The starting design is an 87-residue minibinder against a DUF4359 domain-containing protein from Bacteroidota.

Target sequence: MKNFFTLILLIGMGLPVWAQNQSSISYKANDSVMVTAILRHLQENPVDSIQARVMKQQFYQKLNKSHARILSWNVVMGIGQIITLRFKPEYTREVNQVFESGAWGGFKTEFYPSYDFLPIYPVMLEKEKKLNK

Starting binder: SVKALFAQRHPSFIAALVQMAKTGDFSKKFGYPVESEKLPSDDPDKEITEYKILNKDGNVVVILIVVFDKKENEYKVTIFLNDDDDD

Predicted complex (target, then binder):
């Protein structure tokens, strides 16, 4: 009976072709997510004007008061600013709103779900060495 | 393509993408319309929501069946991708 909802949903939806392309994932509601925010400079604005605007909009205070933990914040020549954040999934809208209300008009902002590859890299390195042995 | 966002099954991706579908941020950030519907559940501890993600032509290209288990505080997300090669 516990798998009943999955079978009913597949049958009840009338999607036999779609059933061939399914996958499933589970996660706890409180597991944190990693998100990368990119702040791109609007070319027509000097840097000092951009900073004055985001400070008037209280961007830094809004981010500090949010439930997002800042993992890294890099200013990258030619690109803009790249901020890696971690927060519980329930705060996704709140964190988006921090950038919408605090950074828009000064930066063009992008917001991408991410994961940390650093702990994966040594595993992949060892797999690669074994394949090329 | 929008299907590529869901091809990677890392929990951090899926958790963030599901929340963005729920809040309207998916449409704002990626430009794809999202339709949602609460589905009936025979289990009082489980809530089921369907999200349909549409391409620019209005065709459904991704379906998410999101089951929230209140007792376990856990999401199970079933992802259906359209078999069409063109997004």

Every structure here is computed, and every binding verdict is a prediction rather than a measurement.

The binder's strand 4 pairs backbone to backbone with target N21 to A29. Helix 2 lies across target I25, Y27, V33, P89 and P113, while helix 3 meets target R93, N96 and E100. This design is the current lead until a mutant improves on it.

## Mutant 1: D25N+E72Q

Binder D25, in helix 3, forms a salt bridge with target R93; loop residue E72 makes a backbone hydrogen bond to target K28. I'd call D25N+E72Q a predicted loser for binding. The mutant has no reliable pose, perhaps because neutral asparagine gives up the salt bridge.

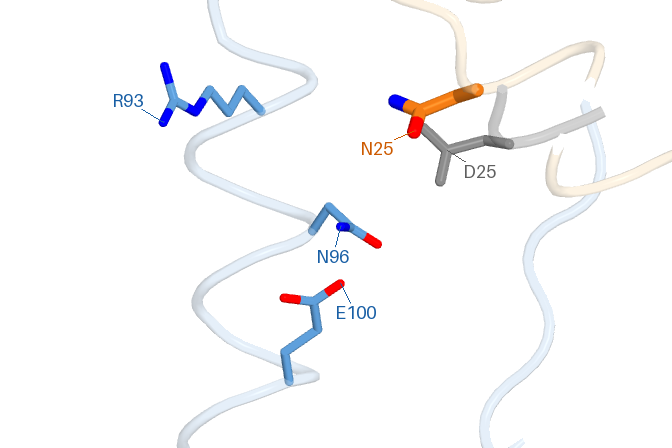
D25N near target R93, N96 and E100, with the old side chain gray, the new one orange and target residues blue. These views use one predicted model apiece and draw its polar contacts as dashes; the text follows the consensus of the predictions, so the two can differ.

## Mutant 2: V61A+E74I

Binder V61, in strand 3, grazes target W18; E74, in strand 4, rests against target K28. With V61A+E74I, predicted affinity increases, and both edits carry forward. Each keeps its contact, and binder I63 gains target P16. Isoleucine's preference for strands may steady the pairing, though either edit could be responsible.

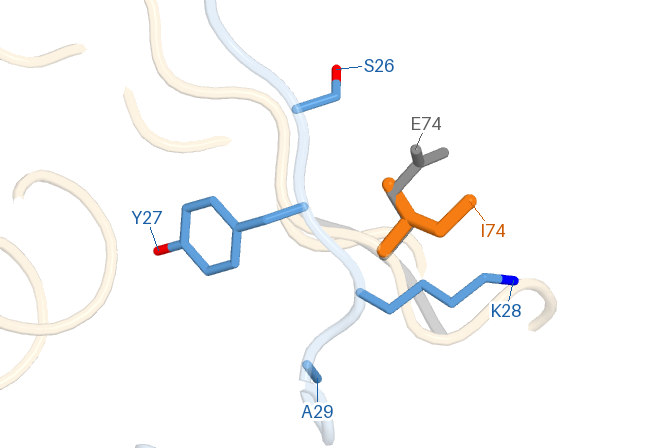
E74I beside target S26 through A29.

## Mutant 3: P11L+M20I

In binder helix 2, P11 touches target I25 and M20 touches target P113. This mutant is predicted to bind far more weakly than the current lead. It cannot be placed with confidence, so contacts offer no explanation.

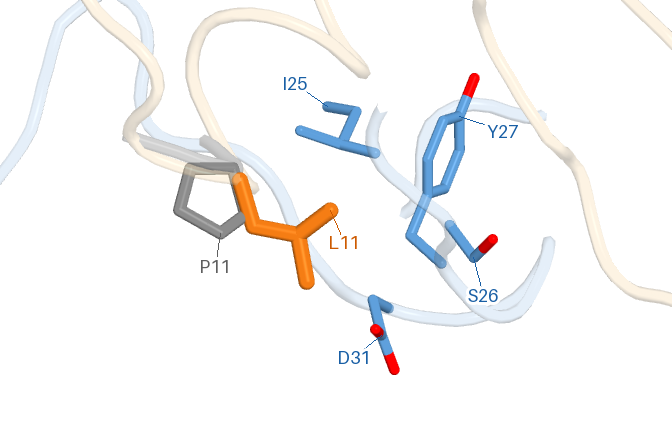
P11L near target I25, S26, Y27 and D31.

## Mutant 4: R9I+D25T

Binder loop residue R9 hydrogen-bonds to target S23, and D25 pairs with target R93. R9I+D25T makes for a much worse predicted binder. No dependable pose emerges, plausibly because neither replacement can reproduce the original interaction.

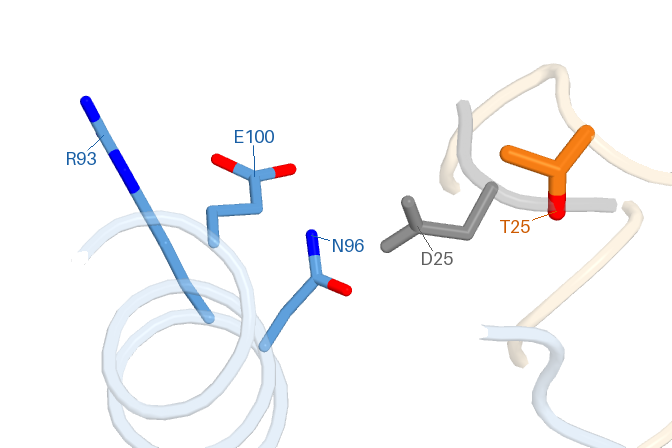
D25T near target R93, N96 and E100.

## Mutant 5: Q19A+T23S

In binder helix 2, Q19 lies against target P89 and T92, and T23 against target R93. Modelled binding strength is far higher than for the current lead, so both edits stay. Binder A19 keeps target P89, while binder S23 touches target T92 and R93. Smaller side chains may let the helix settle more comfortably, even though binder S12 loses its hydrogen bonds to the target backbone.

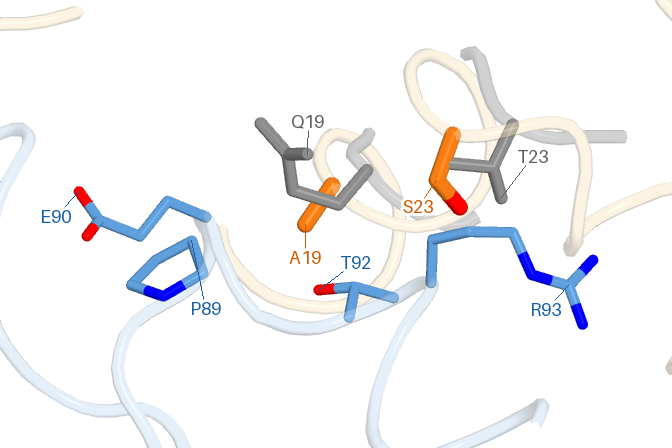
Q19A+T23S against target P89, E90, T92 and R93.

## Mutant 6: R9K+D25E

Binder R9 bonds to target S23 and touches target I25; D25 meets target R93 and N96. I'd expect R9K+D25E to be a heavy loser for binding. Lysine loses the hydrogen bond, while glutamate keeps the salt bridge and adds a bond to target N96. Both charges are preserved, so side-chain geometry probably matters.

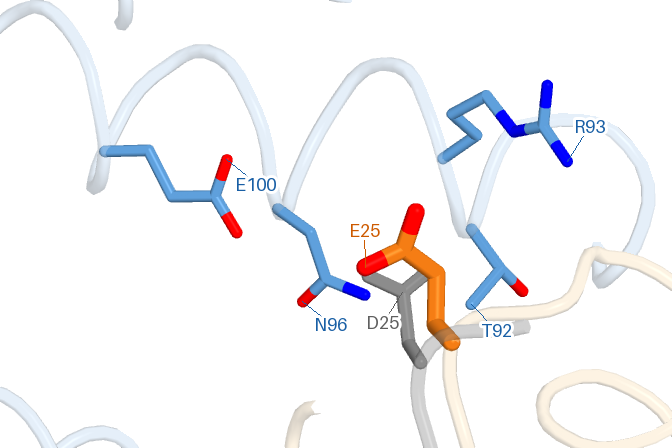
D25E among target T92, R93, N96 and E100.

## Mutant 7: F30L+E50D

Binder F30, in helix 3, skims target F111 to P113; E50, in strand 2, brushes target L15. With F30L+E50D, affinity is expected to fall sharply. Neither replacement holds a lasting target contact. Such faint contacts hardly explain the drop; phenylalanine may instead support the binder's own fold.

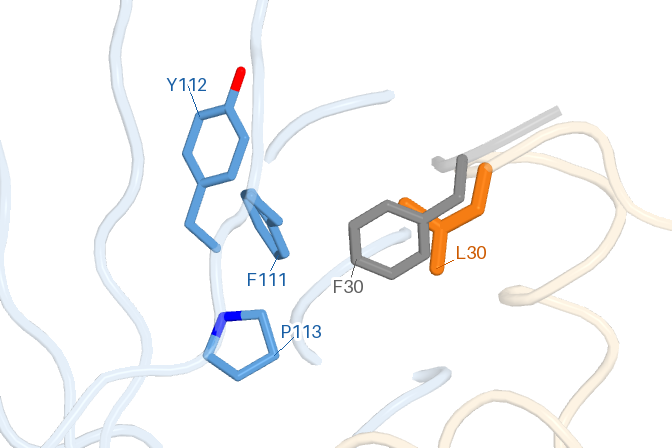
F30L near target F111, Y112 and P113.

## Mutant 8: K28R+Y75F

Binder K28, in helix 3, forms a salt bridge with target E100; Y75, in strand 4, lies on target Y27 and A29. This mutant is predicted to bind about as strongly as the current lead, which stands. Phenylalanine keeps tyrosine's contacts, suggesting the hydroxyl is dispensable. Arginine loses the salt bridge, but binder K29 picks it up, perhaps compensating.

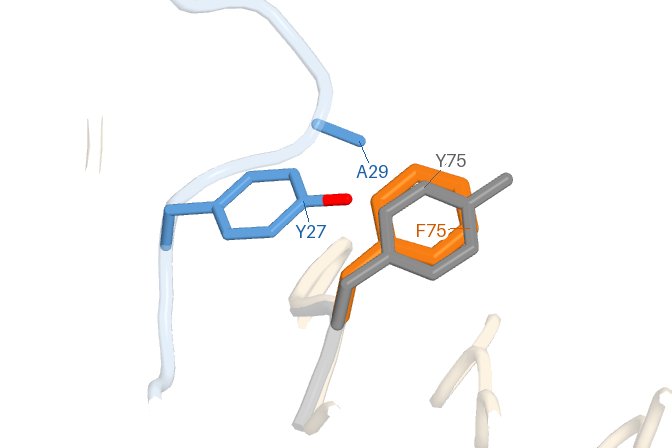
Y75F against target Y27 and A29.

## Mutant 9: I74M+N82L

Binder I74 lightly touches target S26 to A29, and loop residue N82 rests on target W18. I74M+N82L makes for an essentially unchanged binder in the prediction, and is not kept. Methionine packs more fully along the target strand, but binder positions 60, 63 and 82 lose target W18. These changes may cancel.

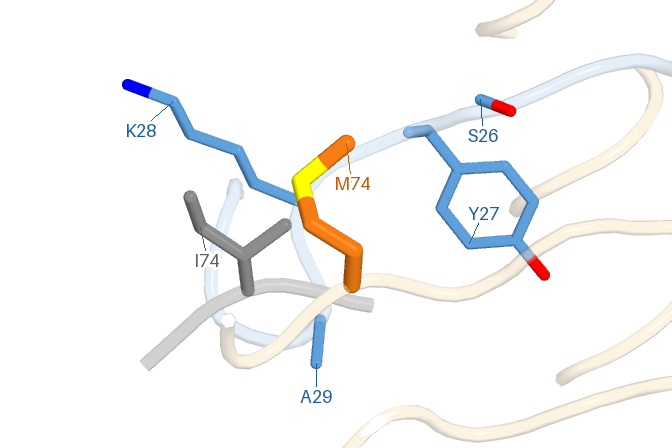
I74M alongside target S26 through A29.

## Mutant 10: A16V+F80Y

Binder A16, in helix 2, sits against target V33 and P113; F80, in strand 4, touches target L10, A19 and Q22. Computed binding strength is far lower than for the current lead. Tyrosine adds a hydrogen bond to target Q22 and valine keeps alanine's partners, but binder L17 loses target P113 and binder S23 loses target T92. Valine's bulk may displace the helix.

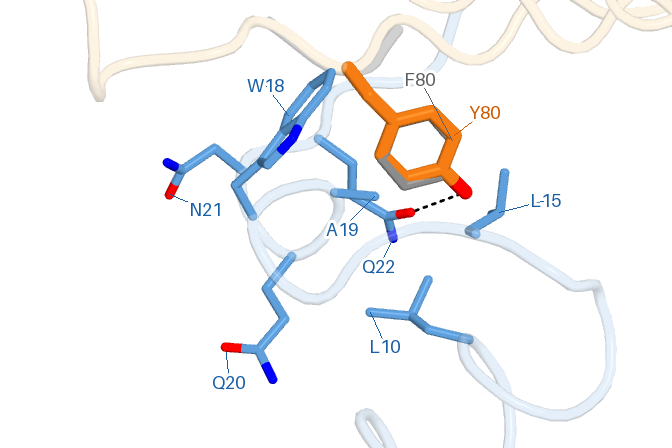
F80Y among target L10, L15 and W18 through Q22.

## Mutant 11: V77F+T78Y

In binder strand 4, V77 touches target Y27, and T78 hydrogen-bonds to target S24. I'd call V77F+T78Y a loser for predicted binding. Both rings reach more target residues, yet that hydrogen bond disappears, as do those from binder R9 and K29. The added bulk probably shifts the fit.

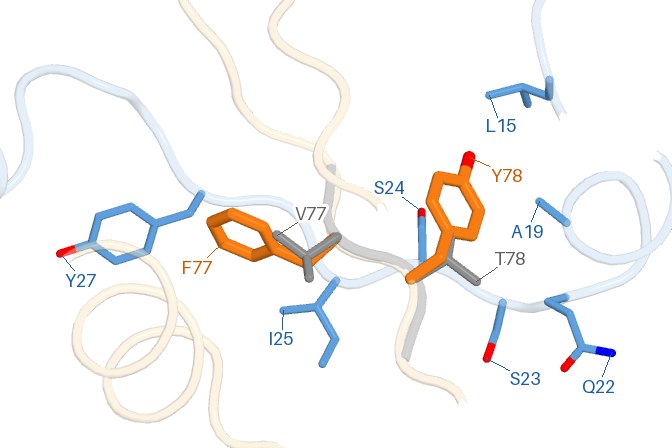
V77F+T78Y near target Q22 through I25 and Y27, with the old binder laid onto the new pose.

## Mutant 12: F30L+Y75L

Binder F30 grazes target F111 to P113, while Y75 contacts target Y27 and A29. With F30L+Y75L, predicted affinity decreases greatly. The pose is too uncertain to read. Losing either aromatic ring could matter, and F30L also features in mutant 7's decline.

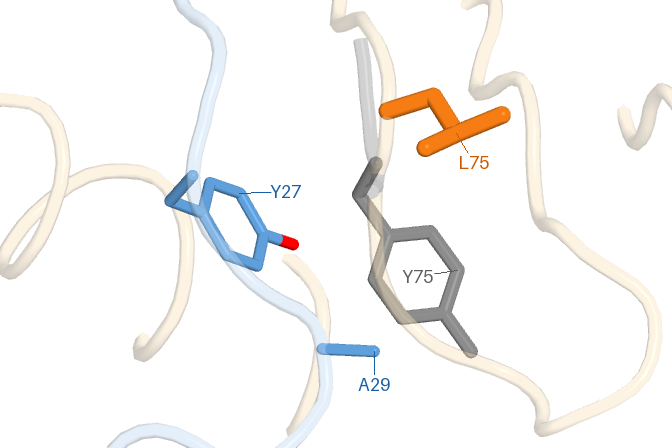
Y75L near target Y27 and A29, with the mutant laid onto the earlier design's pose.

## Mutant 13: E50R+V77L

Binder E50 just reaches target L15; V77 pairs with the backbone of target I25 and leans on target Y27. This mutant is computed to bind much more weakly than the current lead. Arginine finds no steady partner. Leucine keeps the pairing but packs against target I25 instead of Y27, and binder T78 loses its hydrogen bond, suggesting a disturbed strand fit.

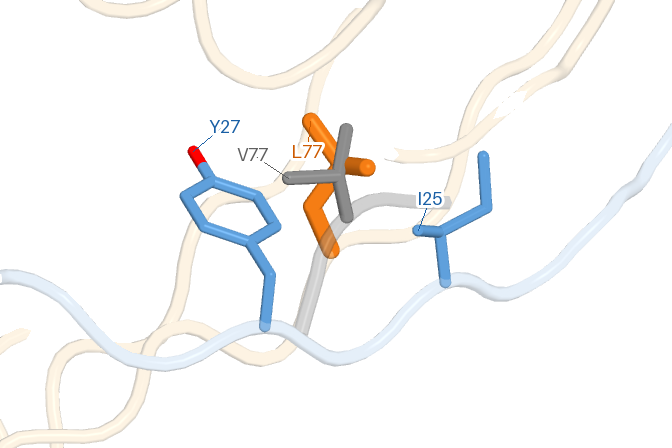
V77L beside target I25 and Y27.

## Mutant 14: I14L+L17M

In binder helix 2, I14 contacts target I25 and L17 contacts target P113. I14L+L17M makes for a far worse binder in the model. Leucine retains target I25, but methionine only brushes target P113. Shape, beyond hydrophobicity, seems to count here.

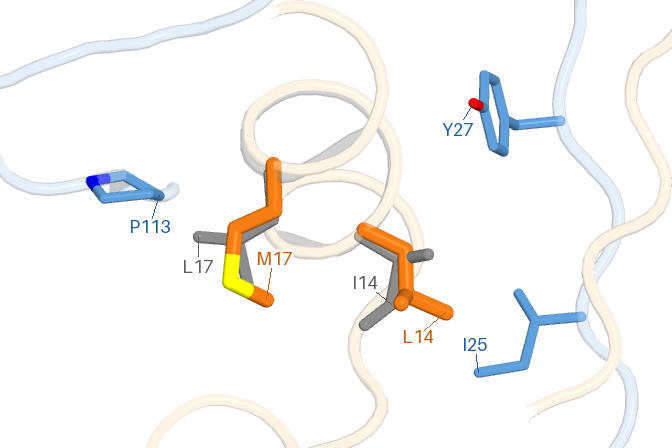
I14L+L17M near target I25, Y27 and P113.

## Mutant 15: K29I+D83P

Binder K29, in helix 3, hydrogen-bonds to target N96 and touches target F111; loop residue D83 bonds to target N21. Predicted binding strength is higher than for the current lead, and both edits carry forward. Isoleucine keeps target F111, proline meets target W18, and binder D25 now bonds to target N96. Nonpolar side chains may suit these aromatic partners, although neither edit is tested alone.

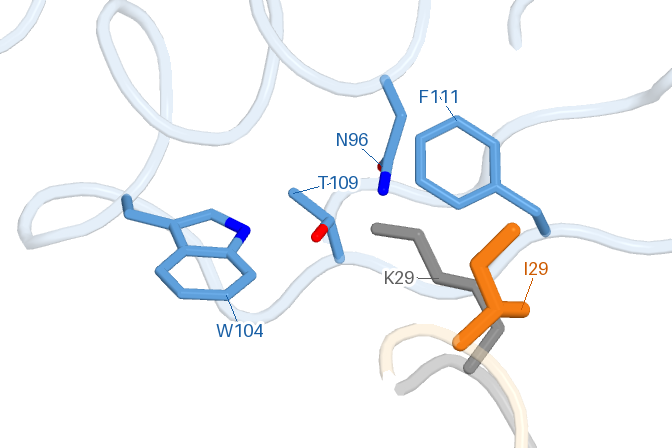
K29I among target N96, W104, T109 and F111.

## Mutant 16: A15G+V18F

In binder helix 2, A15 rests on target Y27, which V18 only grazes. I'd predict A15G+V18F to be a big loser for binding. Both replacements make only glancing contact, and binder V77 also loses target Y27. Glycine removes a packing methyl group and may loosen the helix.

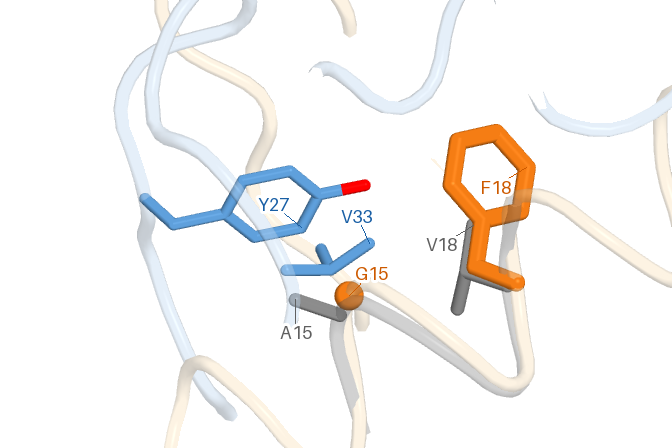
A15G+V18F near target Y27 and V33.

## Mutant 17: H10Y+N73Q

Binder loop residue H10 touches target Y115; N73, in strand 4, pairs with the backbone of target A29. With H10Y+N73Q, expected affinity drops steeply. Both contacts persist and tyrosine adds target I120, while binder R9 loses target I25 and binder K28 loses target R93. These shifts do not clearly explain so large a fall.

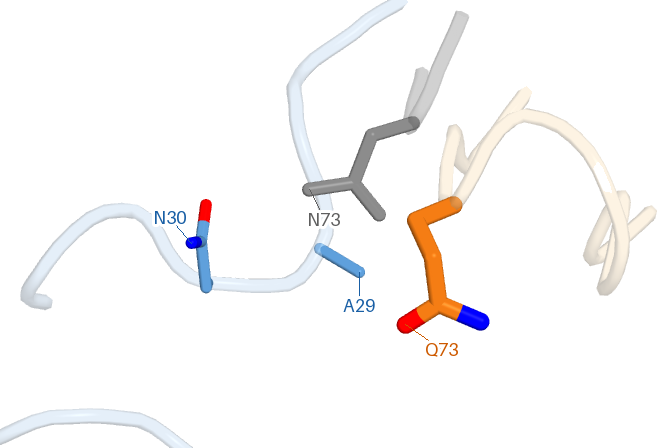
N73Q beside target A29 and N30.

## What this target wants

The best design carries Q19A+T23S+K29I+V61A+E74I+D83P and is predicted to bind far better than the start.

Final binder: SVKALFAQRHPSFIAALVAMAKSGDFSKIFGYPVESEKLPSDDPDKEITEYKILNKDGNVAVILIVVFDKKENIYKVTIFLNPDDDD

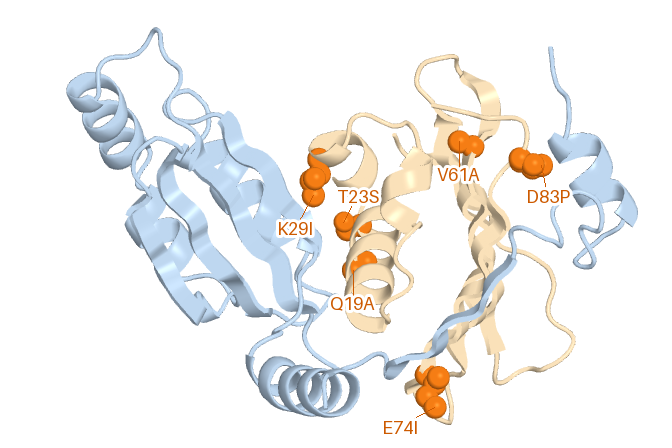
The final complex, with the target pale blue, the binder pale orange and side chains that differ from the start as orange spheres.

Because edits come in pairs, preferences at single positions are inferences. The predictions favor a binder strand paired to the target through positions 73, 75, 77 and 79, with an aromatic ring at 75, compact valine at 77 and threonine at 78 to bond with target S24. Position 74 accepts isoleucine or methionine.

In binder helix 2, they favor alanine at 15 and 16, small residues at 19 and 23, and keeping P11, I14 and L17 against target I25 and P113. Elsewhere they favor binder R9 for target S23, D25 for target R93, and nonpolar residues at 29 and 83 for target F111 and W18.

The predictions argue against enlarging binder positions 16, 77 or 78, replacing F30 with leucine, or swapping R9 and D25 even for residues of the same charge. Extra contacts alone do not ensure better predicted binding.